Design review of a minibinder against a clostridial HMA domain

Target, an HMA domain-containing protein from Clostridia (possibly one domain of it): MKSVIKIANMKSLADVNSIREAISMNEGVIACQINKEKQEVNVVYDKYFLNEDKLVQCLEDLGYTVL

Starting binder, 94 residues: PEEDLEEIAELMKGRGSEEEIREILGTFKRFIERAMELAEKYGIDVEKFIEKEMEKLKEEVAKGVSIEELLDLNEIFINKLDALIEEKVEEILS

Computed backbone of the complex, before any changes:
Amino acid sequence: MKSVIKIANMKSLADVNSIREAISMNEGVIACQINKEKQEVNVVYDKYFLNEDKLVQCLEDLGYTVL
Amino acid sequence: PEEDLEEIAELMKGRGSEEEIREILGTFKRFIERAMELAEKYGIDVEKFIEKEMEKLKEEVAKGVSIEELLDLNEIFINKLDALIEEKVEEILS
Repeated sequence: MKSVIKIANMKSLADVNSIREAISMNEGVIACQINKEKQEVNVVYDKYFLNEDKLVQCLEDLGYTVL
Repeated sequence: PEEDLEEIAELMKGRGSEEEIREILGTFKRFIERAMELAEKYGIDVEKFIEKEMEKLKEEVAKGVSIEELLDLNEIFINKLDALIEEKVEEILS
């Protein structure tokens, strides 16, 4: 399963590291590719462990604005 | 990848806070280790890729890089590794 998550306030490399770490802590995440300049996070995950809403909630709980 | 990361830490000596450098490389190590575990789970050989990309990273760091440049190089490395794993997993699951 692949999702593209757009994050309005991902601006620094520190944000990229925080977001990647938070996404990677979720069981079932296979790959996480981040494009800081497009403010996009491409996540590949096992749909039996996760859905996009759980990933979005995880990011929002950290204070990131998902578009 | 521990030996390569210790070499990078040594090359970064004096380029910033030792604690900050250690934290950055510790986070980088965790990302690499997760990628390696996933690759093993799916039977994907990433060892040669990691060796090649790690040599490139060490060469760039040896030229002298700032903390910000190290973070950028780490991001590029991890994105390339994740892209490889994604491609191979999609081939397996398709």

The site spans a target helix, from Leu13 to Met25, and the neighbouring strand, from Ile30 to Ile34, along with Lys2, Val44 and nearby loops. The binder covers it with its second helix, which runs past the target's Glu21, Ser24 and Ile30, and its fourth, which meets the target's Leu13, Arg20 and strand backbone. All structures and binding changes described here come from computational prediction, and none has been measured in the lab. Each variant is made from the current lead, initially the starting binder, and compared with it. Mutations always refer to the binder.

The combination E68L, E75R, D82Y and E86N is predicted to be damaging. In the starting binder, Asp82 forms a salt bridge with target Arg20 and a hydrogen bond to the backbone of target Cys32, while Glu86 engages the target's Lys2 and Gln33. The variant cannot be placed reliably on the target. Removing acids that face basic residues is a plausible cause, but no single mutation can be blamed.

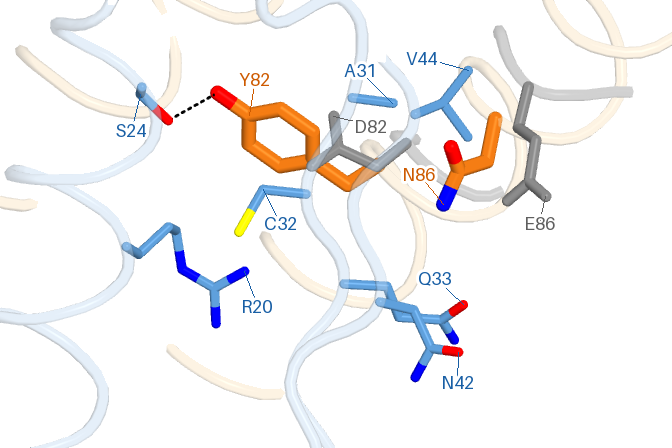
Binder mutations E86N and D82Y near target Arg20, Cys32, Gln33 and Val44, with old side chains in gray, new ones in orange and target residues in blue. Dashes in these pictures mark polar contacts in a single prediction; the text counts only contacts that most of the models share.

N79I is also expected to damage binding. The amide of binder Asn79 hydrogen-bonds to target Arg20 and to the backbone of target Ile34, bridging the helix and strand of the site. Isoleucine can make neither bond, which may be why no dependable binding arrangement emerges.

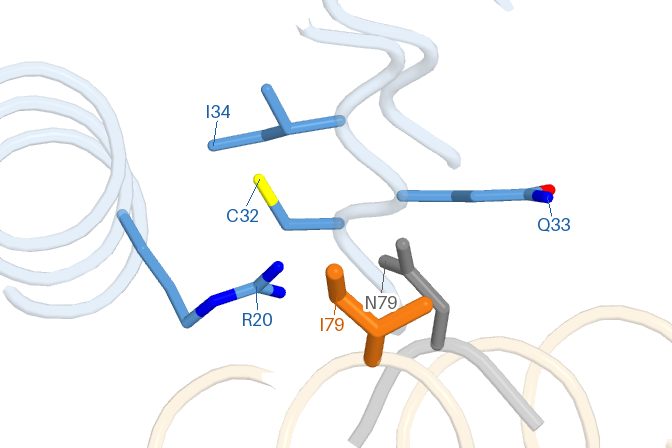
Binder mutation N79I beside target Arg20, Gln33 and Ile34.

For V89I, the prediction is damaging. Binder Val89 rests against target Ile30, and with isoleucine the binder's position becomes uncertain. The extra methyl group may crowd this spot, although the contacts do not establish that.

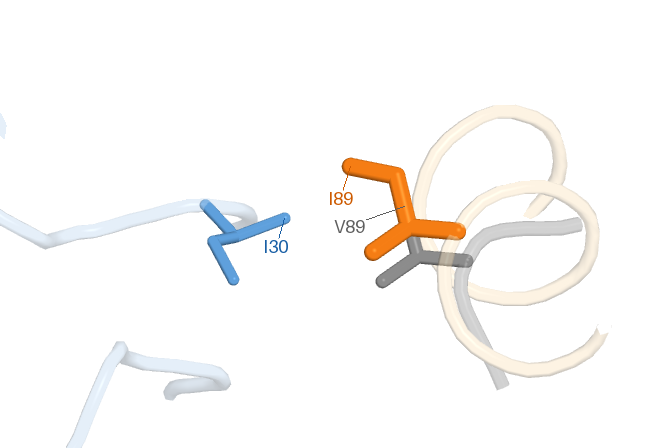
Binder mutation V89I beside target Ile30.

L38G is predicted to be advantageous, and the variant becomes the current lead. Binder Leu38 lies against target Ile30, which glycine hardly reaches. Elsewhere, binder Lys41 gains a salt bridge with target Asp46, and binder Glu75 and Ile85 meet target Leu13 and Ala31 respectively, while binder Val89 leaves Ile30. Since glycine is usually unfavourable in a helix, the gain suggests that leucine is too bulky for the surfaces to settle together.

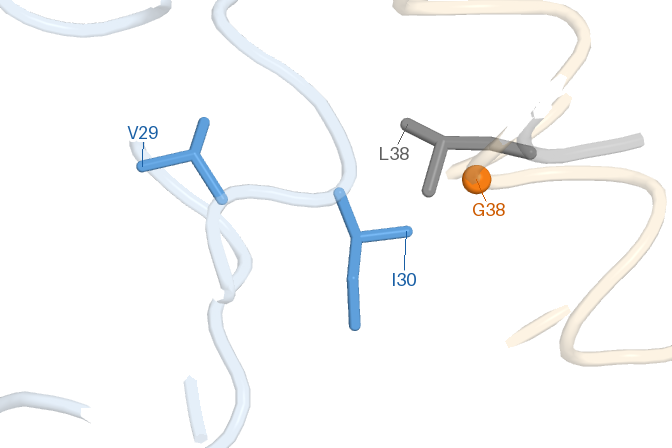
Binder mutation L38G near target Val29 and Ile30.

At the same position, G38V is predicted to be strongly advantageous and is carried forward. Valine restores packing against target Ile30, binder Val89 returns to that residue, and binder Asn79 gains contact with target Gln33. The improvement comes despite the loss of the salt bridges from binder Lys41 and Asp82, and of the contact between binder Glu75 and target Leu13. A short, branched side chain seems to fill the space that glycine leaves empty without the crowding of leucine.

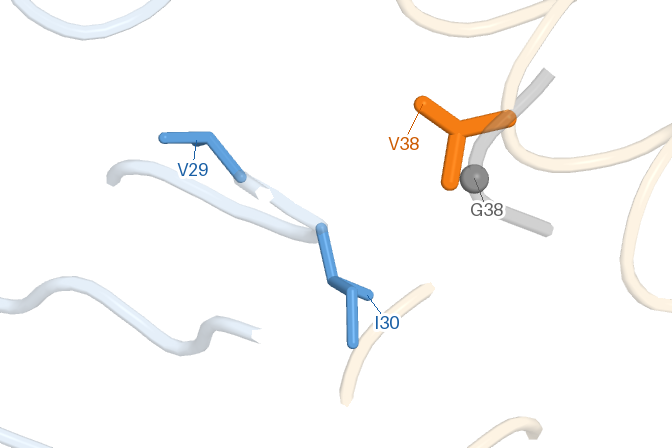
Binder mutation G38V near target Val29 and Ile30.

F31Q is predicted to be tolerated, with no clear change, so the current lead keeps phenylalanine. Its ring lies across the target's Asn17, Arg20 and Glu21. Glutamine stays against Arg20 and hydrogen-bonds to the other two. Binder Thr27 also gains contact with target Glu21, while binder Arg34 loses a bond to the backbone of target Ser24. On this polar patch, hydrogen bonding appears to be an even trade for aromatic packing.

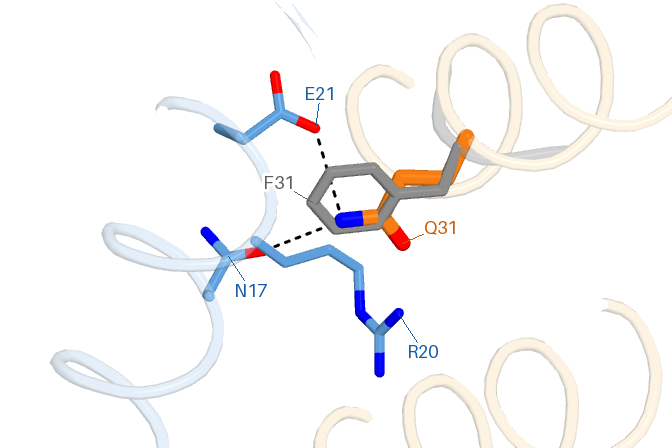
Binder mutation F31Q facing target Asn17, Arg20 and Glu21.

F31Y comes out as strongly damaging in the prediction. Tyrosine keeps the contact with target Arg20 but loses those with Asn17 and Glu21, and binder Glu75 comes away from target Val16. The added hydroxyl may not fit where the rigid ring points it, displacing the whole side chain.

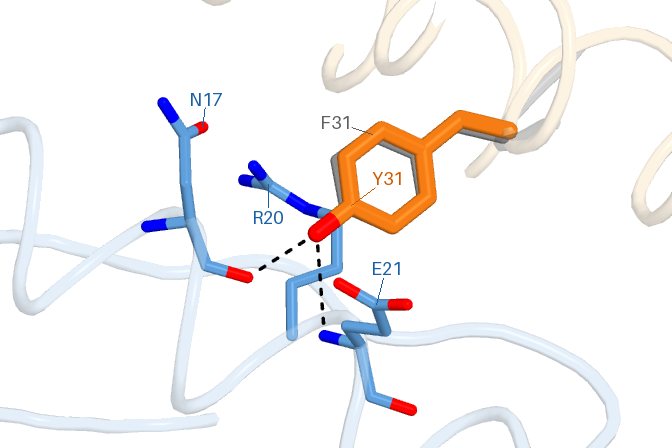
Binder mutation F31Y facing target Asn17, Arg20 and Glu21.

On its own, E86N is predicted to be damaging. Binder Glu86 makes a salt bridge with target Lys2, hydrogen-bonds to target Gln33 and lies against target Val44. The shorter, neutral asparagine keeps only the Val44 contact. Binder Glu90 takes over the pairing with Lys2, so the lost reach to Gln33 is a likely source of the cost.

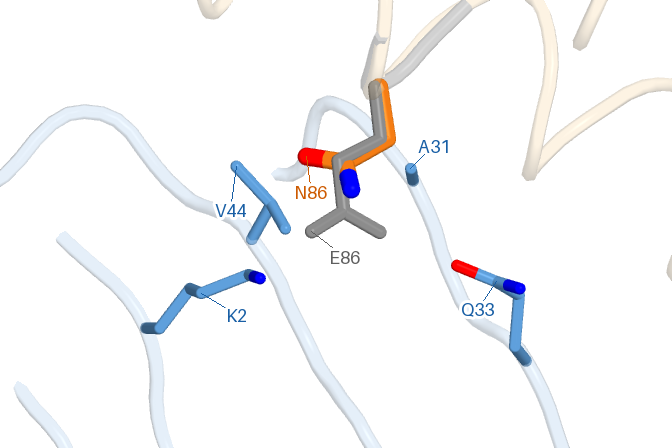
Binder mutation E86N among target Lys2, Gln33 and Val44.

Y42I is expected to do severe damage. Binder Tyr42 covers part of target Ile30, whereas isoleucine only grazes it. Binder Val89 also loses Ile30, and binder Asn79 loses target Gln33, although the salt bridge from binder Asp82 to target Arg20 returns. Hydrophobic character alone seems insufficient here, and the length of the aromatic side chain probably matters.

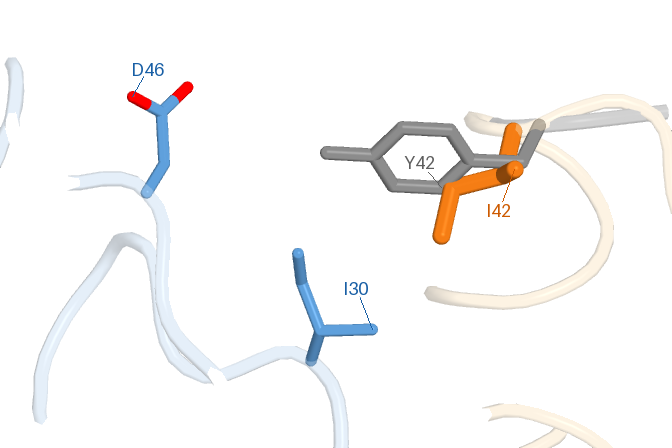
Binder mutation Y42I near target Ile30 and Asp46.

Together, D72V, E75L, I78D and D82I are predicted to be strongly damaging. In the current lead, Glu75 pairs with target Arg20, Ile78 lies along that arginine, and Asp82 hydrogen-bonds to the backbone of target Cys32. The mutations reverse this pattern of polar and nonpolar groups, and the variant has no trustworthy modelled placement. The mismatch is a reasonable explanation, though the individual effects cannot be separated.

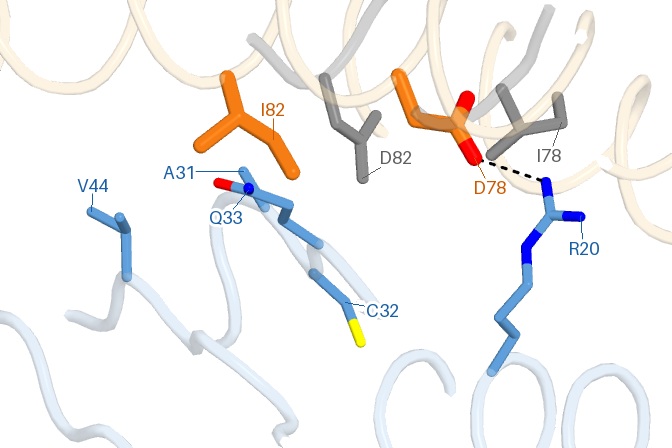
Binder mutations D82I and I78D near target Arg20, Ala31 and Cys32.

I78L is tolerated in the prediction, with no gain, and is not kept. Both side chains rest against target Arg20. The nonpolar stem of the arginine apparently accepts more than one shape of hydrophobic neighbour.

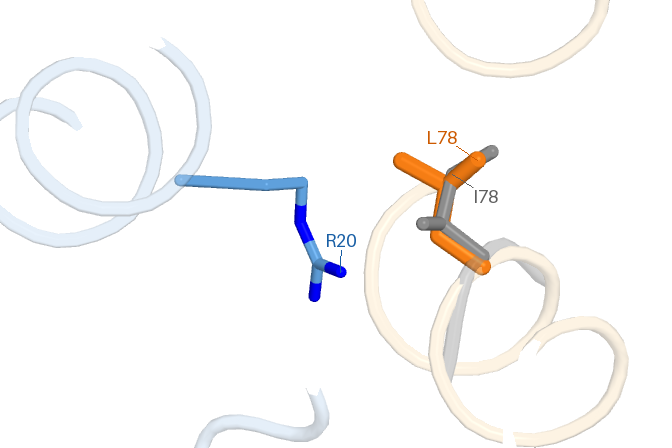
Binder mutation I78L beside target Arg20.

V38T leaves predicted binding essentially unchanged, and valine stays. Threonine has nearly the same branched shape and keeps the contact with target Ile30. That a hydroxyl is tolerated suggests size matters more at this position than strict hydrophobicity.

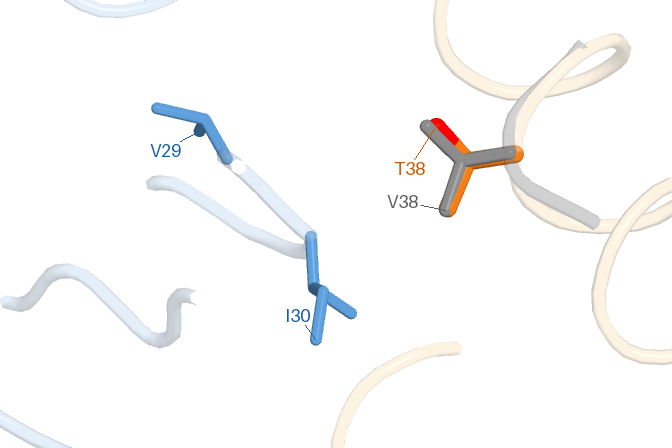
Binder mutation V38T near target Val29 and Ile30.

E75S is predicted to be advantageous and joins the current lead. At this stage binder Glu75 touches target Val16 and forms a salt bridge with target Arg20. Serine gives these up and hydrogen-bonds to Arg20 through both its side chain and its backbone. Binder Glu68 also settles against target Leu13, while binder Asp82 loses its packing on target Cys32 but keeps the backbone bond. The smaller residue may let the arginine approach the binder helix more closely.

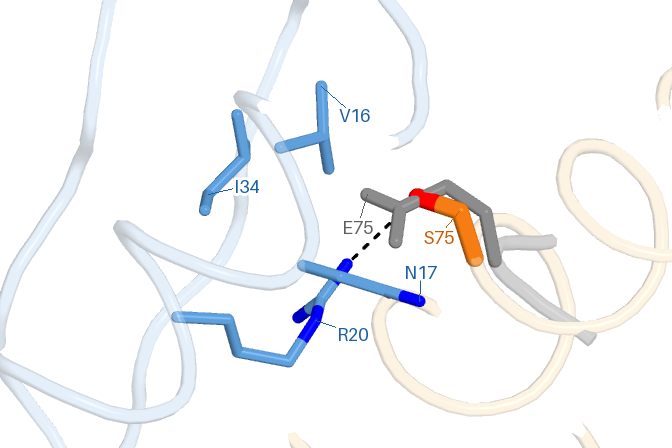
Binder mutation E75S near target Val16, Asn17, Arg20 and Ile34.

The variant carrying V38L, S75A, D82P and A83S is predicted to be severely damaging to binding. No reliable complex is obtained, so any explanation rests on the old contacts. Leucine brings bulk back beside target Ile30, and alanine removes the hydroxyl that binds target Arg20. Proline removes the side chain that bonds to target Cys32 and may distort the fourth helix. Any of these could contribute.

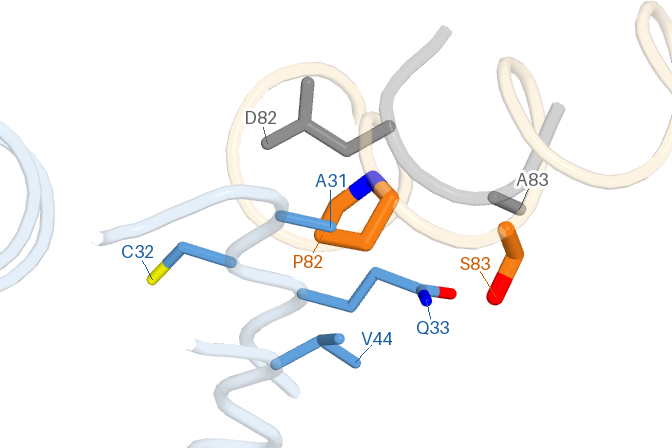
Binder mutations D82P and A83S, laid onto the earlier design's pose, near target Ala31, Cys32, Gln33 and Val44.

The set T27S, F31Q, D72G and I78M is predicted to be advantageous, and all four are carried forward. Where binder Thr27 only brushes target Asn17, Ser27 hydrogen-bonds to both Asn17 and Glu21. Binder Gln31 adds a bond to Asn17 while keeping contact with target Arg20 and Glu21. Binder Met78 takes isoleucine's place against Arg20, and position 72 remains at the fringe, near target Leu13. Binder Arg34 now reaches target Met25, and binder Leu71 reaches target Ala14 and Asn17. The richer polar network may explain the gain, but F31Q alone is neutral in an earlier lead, and the credit belongs to the set.

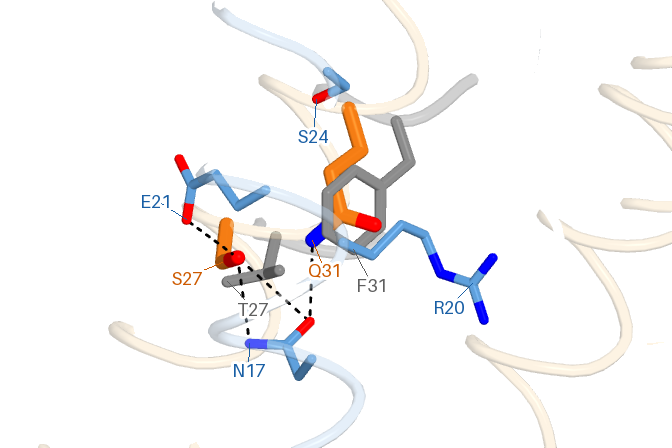
Binder mutations F31Q and T27S facing target Asn17, Arg20, Glu21 and Ser24.

E86Q is expected to be tolerated, without benefit, so glutamate remains. Glutamine keeps the hydrogen bond to target Gln33 and the contact with target Val44, and binder Glu90 again picks up target Lys2. Set beside E86N, this suggests that length matters more than charge at position 86, at least with another acid nearby.

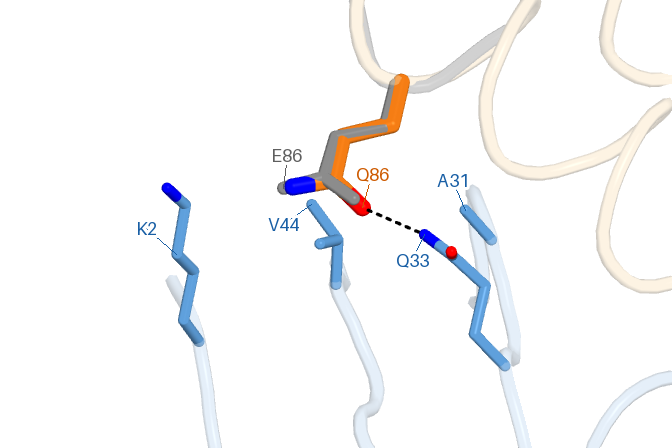
Binder mutation E86Q among target Lys2, Gln33 and Val44.

With Q31R, the predicted effect is damaging. Arginine gains a salt bridge with target Glu21 and touches target Ser24, but gives up glutamine's hydrogen bond to target Asn17. The new charge may add little, since binder Arg30 already pairs with Glu21 and the target's positive Arg20 is close by.

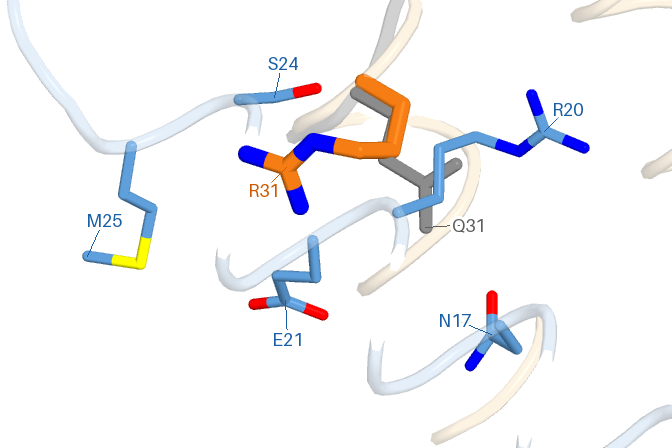
Binder mutation Q31R facing target Asn17, Arg20, Glu21 and Ser24.

I85Y is predicted to be strongly damaging. Binder Ile85 scarcely meets target Ile30, whereas tyrosine packs against it, and binder Tyr42 gains a hydrogen bond to target Asp46. However, target Arg20 loses its contact with binder Gln31 and its bond to the backbone of binder Ser75. The large ring may shift the binder, adding contacts at one end of the site at the expense of the centre.

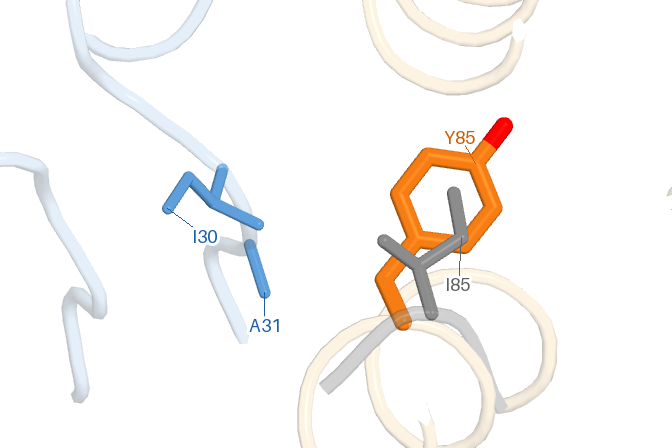
Binder mutation I85Y near target Ile30 and Ala31.

The best design of the series carries T27S, F31Q, L38V, D72G, E75S and I78M relative to the start. It is predicted to bind far better than the starting binder, and its interface is modelled with confidence.

Final binder: PEEDLEEIAELMKGRGSEEEIREILGSFKRQIERAMEVAEKYGIDVEKFIEKEMEKLKEEVAKGVSIEELLGLNSIFMNKLDALIEEKVEEILS

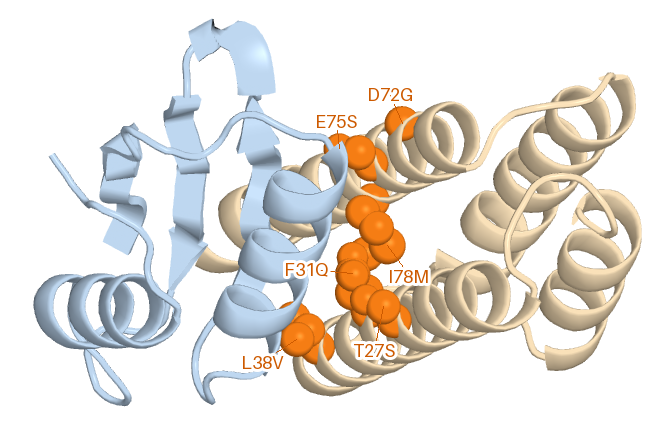
The whole final complex, with the target in pale blue, the binder in pale orange and side chains that differ from the start as orange spheres.

The predictions favor a binder that surrounds target Arg20 with a small hydrogen-bonding residue at 75, a nonpolar side chain at 78 (isoleucine, leucine or methionine) and asparagine at 79. Binder Asn79 and Asp82 also hold the backbone of the target strand, although Asp82 is changed only alongside other mutations. Position 86 needs the reach of glutamate or glutamine to meet target Gln33. Along the target helix, the favored design offers neutral polar Ser27 and Gln31 to Asn17 and Glu21, supported by binder Arg30, Arg34 and Leu71, which are not varied. Around target Ile30, the predictions favor a close fit, with valine or threonine at 38, tyrosine at 42 and valine at 89. They argue against extra bulk at 38, 85 or 89, shorter side chains at 42 or 86, tyrosine or arginine at 31, and nonpolar replacements for the residues that bond to the strand backbone.